# Reshaping a nanobody against an SH3b domain-containing protein

The surface our nanobody covers is a patchwork of loops, strand edges and a short helix, where hydrophobic side chains lie among charged ones and exposed backbone. It belongs to an SH3b domain-containing protein from Alphaproteobacteria.

Here is the target: MLIAVFMAISVALPSKNGVAASSDVPRFVSLSSDKVNVRVGPGKRYPISWVYVRSGWPVEVIAEYERWRQIRDVEGATGWIHTNLLSNRRTILITNKQRPVYEEADGDSPVILLVDPGVQGKLLECNGFWCEVEIAGNKGWLKAAHFYGVFENEKIR

And here is the starting nanobody: QVQLVESGGGLVRPGGSLRLSCAASGSTDSIASMGWYRQAPGKQRELVARIRFLSPPNYADSVKGRFTISRDNAKNAVYLQMNSLKPEDTAVYYCNARDYLRLGAEYWGQGTQVTVSS

This is the structural model for those sequences.
Amino acid sequence: MLIAVFMAISVALPSKNGVAASSDVPRFVSLSSDKVNVRVGPGKRYPISWVYVRSGWPVEVIAEYERWRQIRDVEGATGWIHTNLLSNRRTILITNKQRPVYEEADGDSPVILLVDPGVQGKLLECNGFWCEVEIAGNKGWLKAAHFYGVFENEKIR
Amino acid sequence: QVQLVESGGGLVRPGGSLRLSCAASGSTDSIASMGWYRQAPGKQRELVARIRFLSPPNYADSVKGRFTISRDNAKNAVYLQMNSLKPEDTAVYYCNARDYLRLGAEYWGQGTQVTVSS
């Protein structure tokens, strides 16, 4: 009995720029700079509509064109940002009113921190209803409805 | 699942005042902004005022200085104080809310009529 073993030769394929991202819209990203121009269209020829001045601010990518991304922010404003001003790092923004951060992913666990609206943090993990975050060096759990930066029922490990 | 209920519309003479109220109920924890739009007969719906938690209120040019939007987070309500009313303000006024959690969901009330006539 002859057993033929074929070694698969791996051929390095060139990376395609700007193609795969349209299949994962919408998605959360964050601003990678303290100055981010937001334009009315996908290109430097389009006028600047406003400027973000907070690095790490979470936004949704809702459309893509070449190296440009249409974003939507927590307040519903939309505009176009160049990809080198965006990061795939996930962040959060506390919304509406002061929110409790819990020791566990459980509303009966101790509250370790009360956080005002507008405070930004890192997103670490999500189980659908609860997300672990880091705010000012403190790790804890927030209800997903209490902050901007995740989709309903999103799981992140 | 957010429901919006408007109240406070009615008939008023030019120069008068009205206060519109919009109460939100249901899953309101993720509402990021609320506002008022209006639609006069034969016209497109237009923004009147929007209140957001991080930015100053935004007003249509035609109402600046006359209308004031305010918010009561404890009651999940938004108000539109309308002063110095003009016949041009006659329209159906709609409450609007935007939800950031449910893929940018947007909710509308059924509207309340405001009529300004002598």
């Amino acid at each position: 009995m002859l057993i033929a073993v074929f070694m698969a030769i791996s051929v390095a394929l060139p990376s395609k720029n700007g193609v795969a991202a349209s299949s994962d819209v919408p998605r959360f990203v964050s601003l990678s700079s303290d100055k981010v121009n937001v334009r009315v269209g996908p290109g430097k020829r389009y006028p600047i509509s406003w400027v973000y001045v907070r690095s790490g601010w979470p936004v949704e990518v809702i459309a893509e064109y070449e190296r440009w991304r249409q974003i939507r922010d927590v307040e519903g404003a939309t505009g176009w940002i160049h990809t080198n001003l965006l990061s795939n790092r996930r962040t959060i923004l506390i919304t509406n009113k002061q929110r409790p951060v819990y020791e566990e992913a459980d509303g009966d666990s101790p509250v370790i921190l009360l956080v005002d609206p507008g405070v930004q943090g890192k997103l670490l993990e999500c189980n659908g209803f609860w997300c672990e975050v880091e705010i000012a060096g403190n790790k804890g759990w927030l209800k997903a409805a209490h902050f901007y930066g995740v989709f309903e029922n999103e799981k992140i490990r | 699942q957010v429901q919006l209920v408007e109240s406070g519309g009615g008939l008023v003479r030019p120069g008068g005042s009205l206060r519109l109220s919009c109460a939100a109920s249901g899953s309101t924890d993720s509402i990021a902004s609320m506002g008022w739009y209006r639609q006069a007969p034969g016209k497109q719906r237009e923004l009147v005022a929007r209140i957001r938690f991080l930015s100053p209120p935004n007003y249509a040019d035609s109402v600046k200085g006359r209308f004031t939007i305010s918010r009561d987070n404890a009651k999940n309500a938004v108000y539109l104080q309308m002063n110095s009313l003009k016949p041009e303000d006659t329209a159906v006024y709609y409450c609007n809310a935007r939800d950031y959690l449910r893929l940018g969901a947007e909710y509308w009330g059924q509207g309340t009529q405001v009529t300004v006539s002598s």

Numbering runs sequentially along each chain, with no antibody scheme. Every structure and every verdict on binding comes from computation, not measurement.

At the start, the binder's CDR1 loop meets the target's Asn96 and Arg99, CDR2 lies across Trp57, Val74 and Glu75, and CDR3 reaches from Thr95 to Glu152. Each candidate makes one or more swaps in the running best, initially this starting nanobody.

## Ser30Asp

Ser30Asp brings a loss in predicted affinity. The binder's serine only grazes the target's Asn96 and Ala145, and with aspartate we get no reliable pose. Perhaps a larger, charged group fits poorly there.

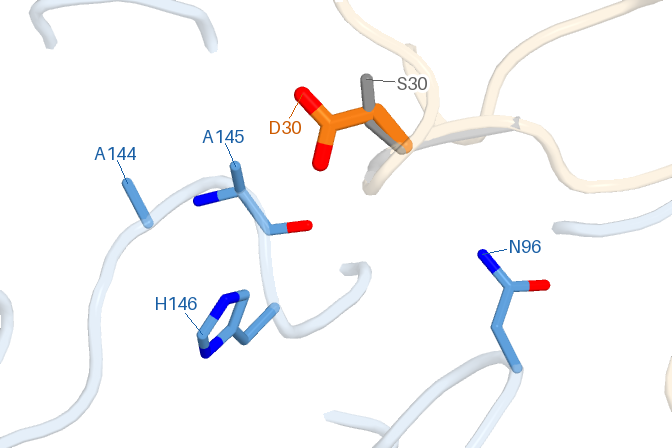
Ser30Asp laid onto the earlier pose near Asn96 and Ala145, with the old side chain gray, the new one orange and target residues blue. In every panel, a dashed line is a polar contact in that particular model; the text counts only contacts that most of the models share.

## Phe53His + Ser55Lys

For Phe53His + Ser55Lys, predicted binding is lower. In CDR2, Phe53 rests on the target's Val74, Leu93 and Thr95, while Ser55 hydrogen-bonds to its Glu75. Lysine might seem a natural partner for glutamate, but the candidate has no trustworthy pose, and we cannot separate the swaps.

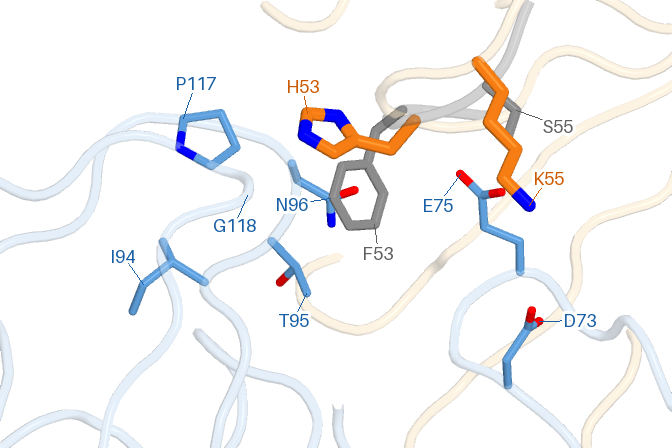
Phe53His + Ser55Lys laid onto the earlier pose near the target's Glu75, Thr95 and Asn96.

## Ser30Asn + Leu54Phe

If we introduce Ser30Asn + Leu54Phe, binding is predicted to suffer. The original Leu54 touches the target's Trp57 and makes a backbone hydrogen bond with Glu75. The new pose is too uncertain to read, though the earlier aspartate result casts suspicion on binder position 30.

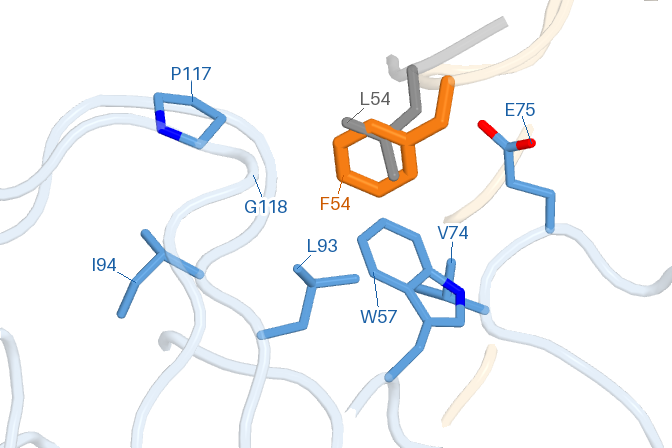
Leu54Phe with the target's Trp57, Val74, Glu75 and Leu93.

## Ala32Met + Tyr100Val

Against the target, Ala32Met + Tyr100Val is modelled as worse than the running best. Ala32 touches the target's Val74, while Tyr100, in CDR3, nestles among Val74, Thr95, Phe147 and Tyr148. Valine has neither tyrosine's reach nor its hydroxyl, but without a dependable pose, methionine could also be responsible.

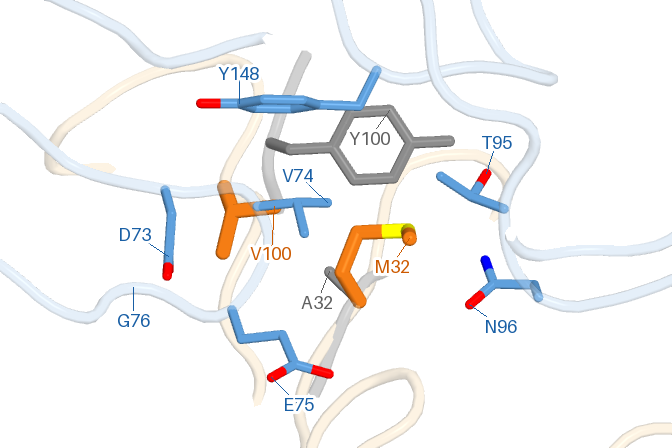
Ala32Met + Tyr100Val laid onto the earlier pose near the target's Val74, Thr95 and Tyr148.

## Ser33Tyr + Phe53Tyr

Ser33Tyr + Phe53Tyr leaves predicted affinity about level. Binder position 33, previously without a steady partner, now leans on the target's Glu75, and the ring at 53 trades its hydrophobic neighbours for Asn96. The binder's Asn73 loses a hydrogen bond, and gains and losses seem to cancel. We keep the starting nanobody.

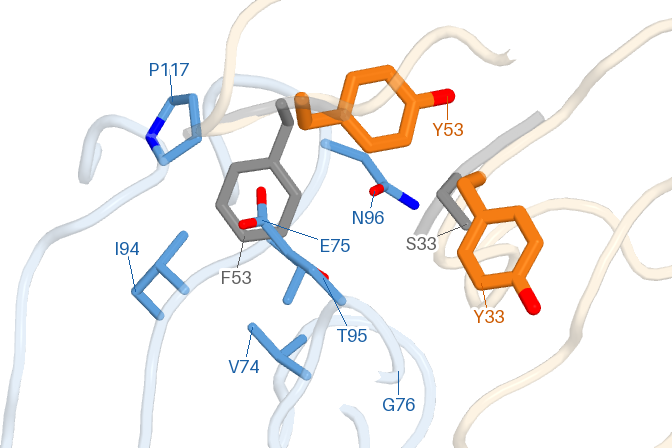
Ser33Tyr + Phe53Tyr with the target's Val74, Glu75 and Asn96.

## Leu54Phe + Arg98His

For Leu54Phe + Arg98His, predicted binding is far higher, and both swaps enter the running best. Phe54 keeps leucine's contacts and spreads onto the target's Val74, Glu75, Leu93 and Gly118, as a broad ring can on a largely nonpolar patch. In CDR3, where arginine had no steady partner, His98 meets the target's Glu75 and hydrogen-bonds to the Gly76 backbone.

Remember that Leu54Phe lost ground alongside Ser30Asn. Either that partner hurt or this one helps, or both, so phenylalanine cannot take sole credit.

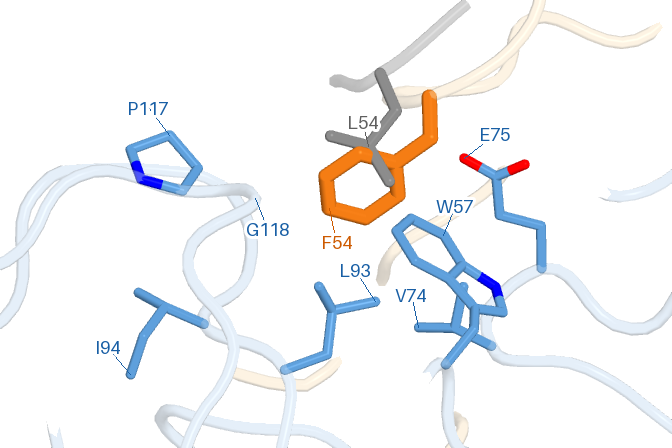
Leu54Phe among the target's Trp57, Val74, Leu93 and Gly118.

## Leu103Gly + Gly104His

With Leu103Gly + Gly104His, the predicted verdict is improvement, and we carry both forward. Removing the CDR3 leucine gives up packing on the target's Pro26 and Phe151. But where glycine merely brushed the target's Arg72, His104 lies against Glu60 and Arg72 and hydrogen-bonds to both. Histidine can donate and accept, which plausibly suits these opposite charges, though the new glycine may help the loop bend.

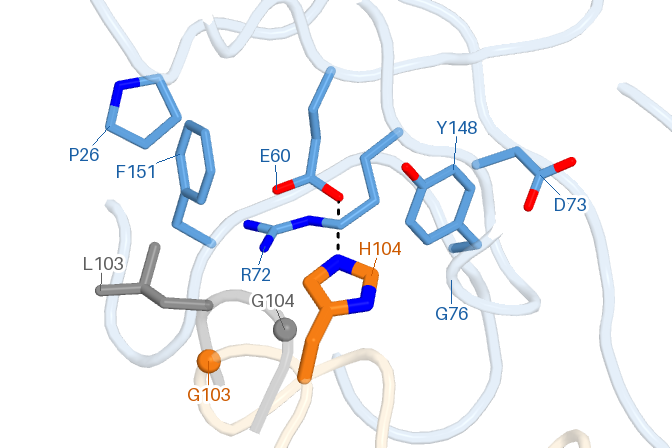
Leu103Gly + Gly104His with the target's Pro26, Glu60, Arg72 and Phe151.

## Asp29Tyr

Asp29Tyr is predicted to perform far worse than the running best. This CDR1 aspartate forms a salt bridge with the target's Arg99 and a hydrogen bond with His146. Tyrosine loses both, retaining only contacts with Asn96 and Ala145. A compact negative charge appears to be what this corner needs.

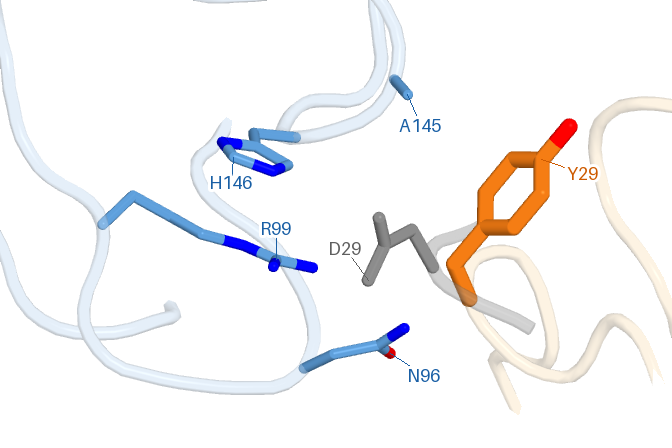
Asp29Tyr beside the target's Asn96, Arg99 and His146.

## Arg52Ser + Tyr100Trp

Arg52Ser + Tyr100Trp gives a large drop in predicted affinity. In CDR2, Ser52 keeps arginine's contact with the target's Glu75 and adds a hydrogen bond, but the binder's Phe53 and Phe54 lose their backbone bonds to it. Trp100 keeps tyrosine's packing partners but loses its hydrogen bonds to the target's Thr95 and the backbone of Ala145 and Phe147. Either swap could contribute.

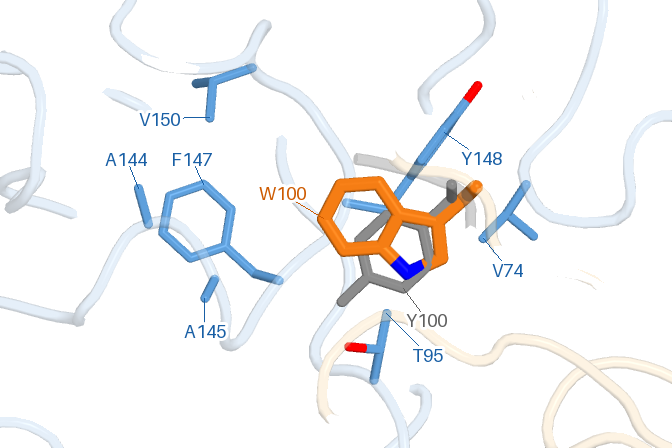
Tyr100Trp among the target's Val74, Thr95, Phe147 and Tyr148.

## Asp29Thr + Ile31Thr

For Asp29Thr + Ile31Thr, computed binding is much lower, with no credible pose. Threonine cannot replace aspartate's salt bridge to the target's Arg99, which echoes the tyrosine result. Ile31 makes a backbone hydrogen bond with the target's Asn96, and changing it might also unsettle CDR1.

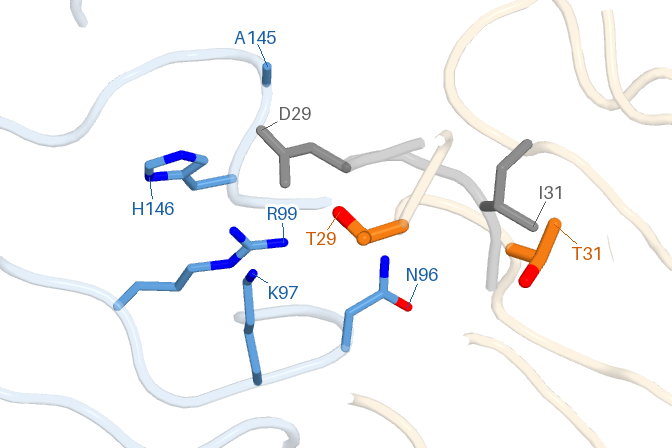
Asp29Thr + Ile31Thr near the target's Asn96, Arg99 and His146.

## Ala32Ile

If we make Ala32Ile, binding is expected to improve, and this becomes the running best. By now the CDR1 alanine only skims the target, whereas isoleucine settles against its Val74, Glu75 and Thr95. Some packing is lost elsewhere, but the branched hydrophobic side chain probably fills spare room. This swap stands alone, so it earns the credit.

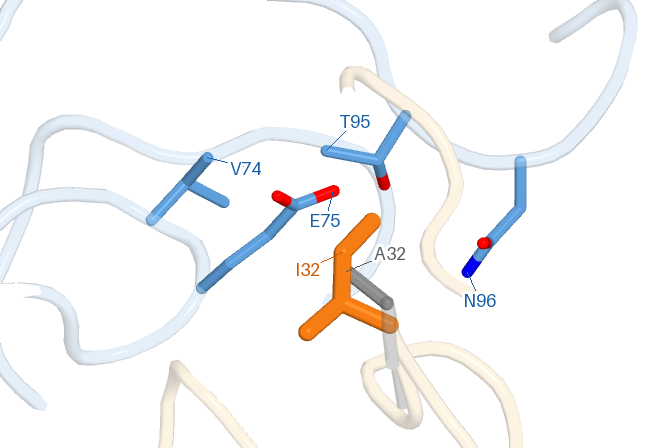
Ala32Ile against the target's Val74, Glu75 and Thr95.

## Phe53Val + Tyr100Glu

Against the target, Phe53Val + Tyr100Glu is modelled as far worse than the running best. Val53 keeps phenylalanine's contacts with the target's Glu75 and Asn96 but loses Pro117. Glu100 touches only the target's Tyr148, and tyrosine's hydrogen bonds vanish. A charge in that largely hydrophobic pocket is the likelier culprit, although the swaps come together.

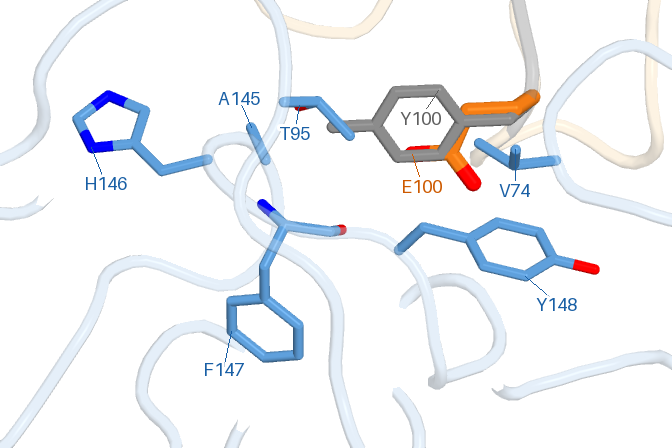
Tyr100Glu with the target's Val74, Thr95, Phe147 and Tyr148.

## Tyr100Trp

Tyr100Trp on its own lowers predicted affinity. Tryptophan still lies against the target's Val74, Phe147 and Tyr148, but loses Thr95 and all of tyrosine's hydrogen bonds. So an aromatic ring seems insufficient. The pocket apparently wants a ring of the right size with a hydroxyl at its tip, which valine and glutamate also lack.

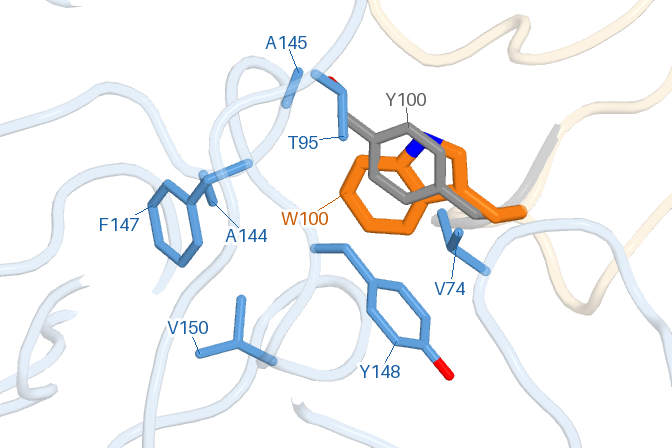
Tyr100Trp beside the target's Thr95, Ala145, Phe147 and Tyr148.

## Thr28Ile + Ser30Gly

For Thr28Ile + Ser30Gly, predicted binding falls. Binder position 28 has no steady target contact before or after. Ser30 now rests on the target's Ala145, and glycine gives that up, while neighbouring Asp29 loses its hold on the target's His146. A looser CDR1 is a reasonable guess.

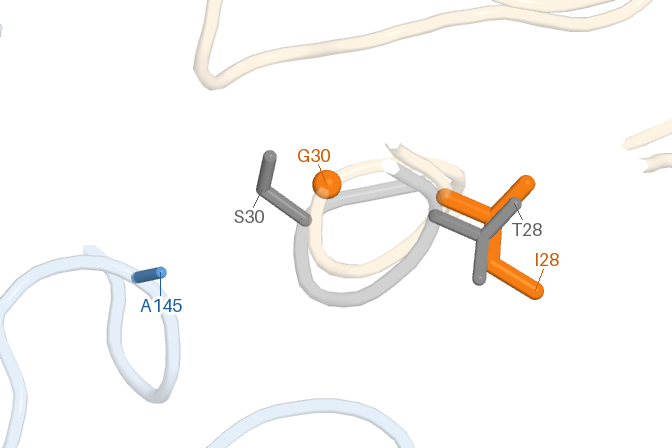
Thr28Ile + Ser30Gly near the target's Ala145.

## Tyr100Trp + Leu101Gly

With Tyr100Trp + Leu101Gly, the prediction is severe impairment. Trp100 again lacks tyrosine's hydrogen bonds. Leu101 had covered the target's Ala145 and Glu152, whereas glycine scarcely reaches Glu152. The drop exceeds that for tryptophan alone, suggesting that leucine's bulk supports the interface.

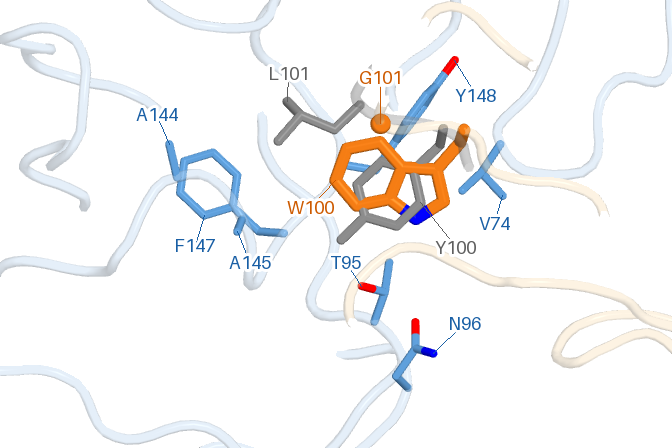
Tyr100Trp + Leu101Gly with the target's Thr95, Ala145 and Tyr148.

## Ser30Gly + Tyr100Trp

Ser30Gly + Tyr100Trp is predicted to fare far worse than the running best. Trp100 loses the same hydrogen bonds, Gly30 leaves the target's Ala145, and the binder's Asp29 again releases His146. This too is a bigger loss than tryptophan alone. With aspartate, asparagine and glycine all appearing in losing candidates, serine may simply be the best fit tried here.

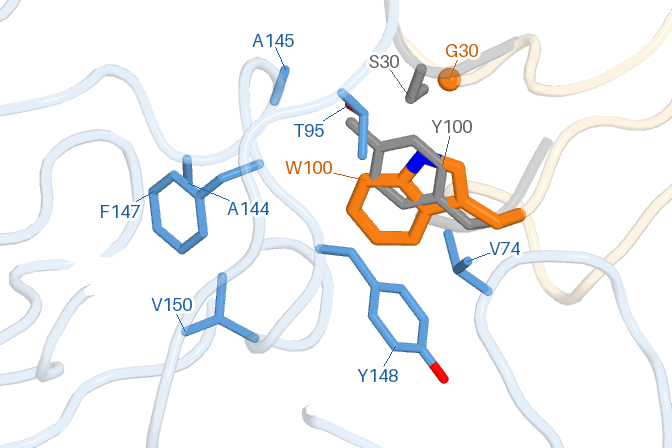
Ser30Gly + Tyr100Trp with the target's Val74, Ala145 and Phe147.

## The resulting design

The overall best carries Ala32Ile + Leu54Phe + Arg98His + Leu103Gly + Gly104His. Its modelled interface is confident, and its predicted binding is far better than the starting nanobody's.

Here is its sequence: QVQLVESGGGLVRPGGSLRLSCAASGSTDSIISMGWYRQAPGKQRELVARIRFFSPPNYADSVKGRFTISRDNAKNAVYLQMNSLKPEDTAVYYCNAHDYLRGHAEYWGQGTQVTVSS

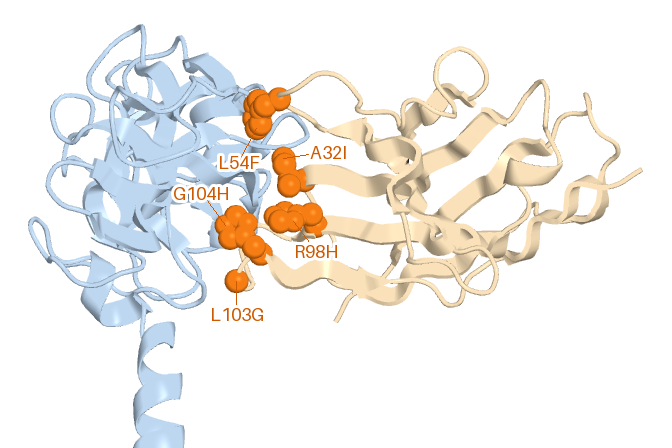
The whole final complex, with the target pale blue, the binder pale orange and side chains that differ from the start as orange spheres.

## What this target wants

The predictions favor keeping two binder anchors. One is a compact acid at 29, facing the target's Arg99 and His146. The other is tyrosine at 100, packing among the target's Val74, Phe147 and Tyr148 while hydrogen-bonding to Thr95 and nearby backbone. Beside them, they favor a small serine at 30 and a bulky leucine at 101.

They also favor branched hydrophobic bulk at 32, against the target's Val74 and Thr95. With less certainty, because the swaps came in pairs, they favor phenylalanine at 54 over the target's Trp57 and Leu93, histidine at 98 beside its Glu75, and histidine at 104, following a glycine, to bridge its Glu60 and Arg72.

What they disfavor is removing the charge at 29, replacing tyrosine at 100 even with a larger ring, enlarging the side chain at 30, or stripping 30 or 101 down to glycine. On this surface, added bulk appears to pay only where it leaves the anchors' polar contacts intact.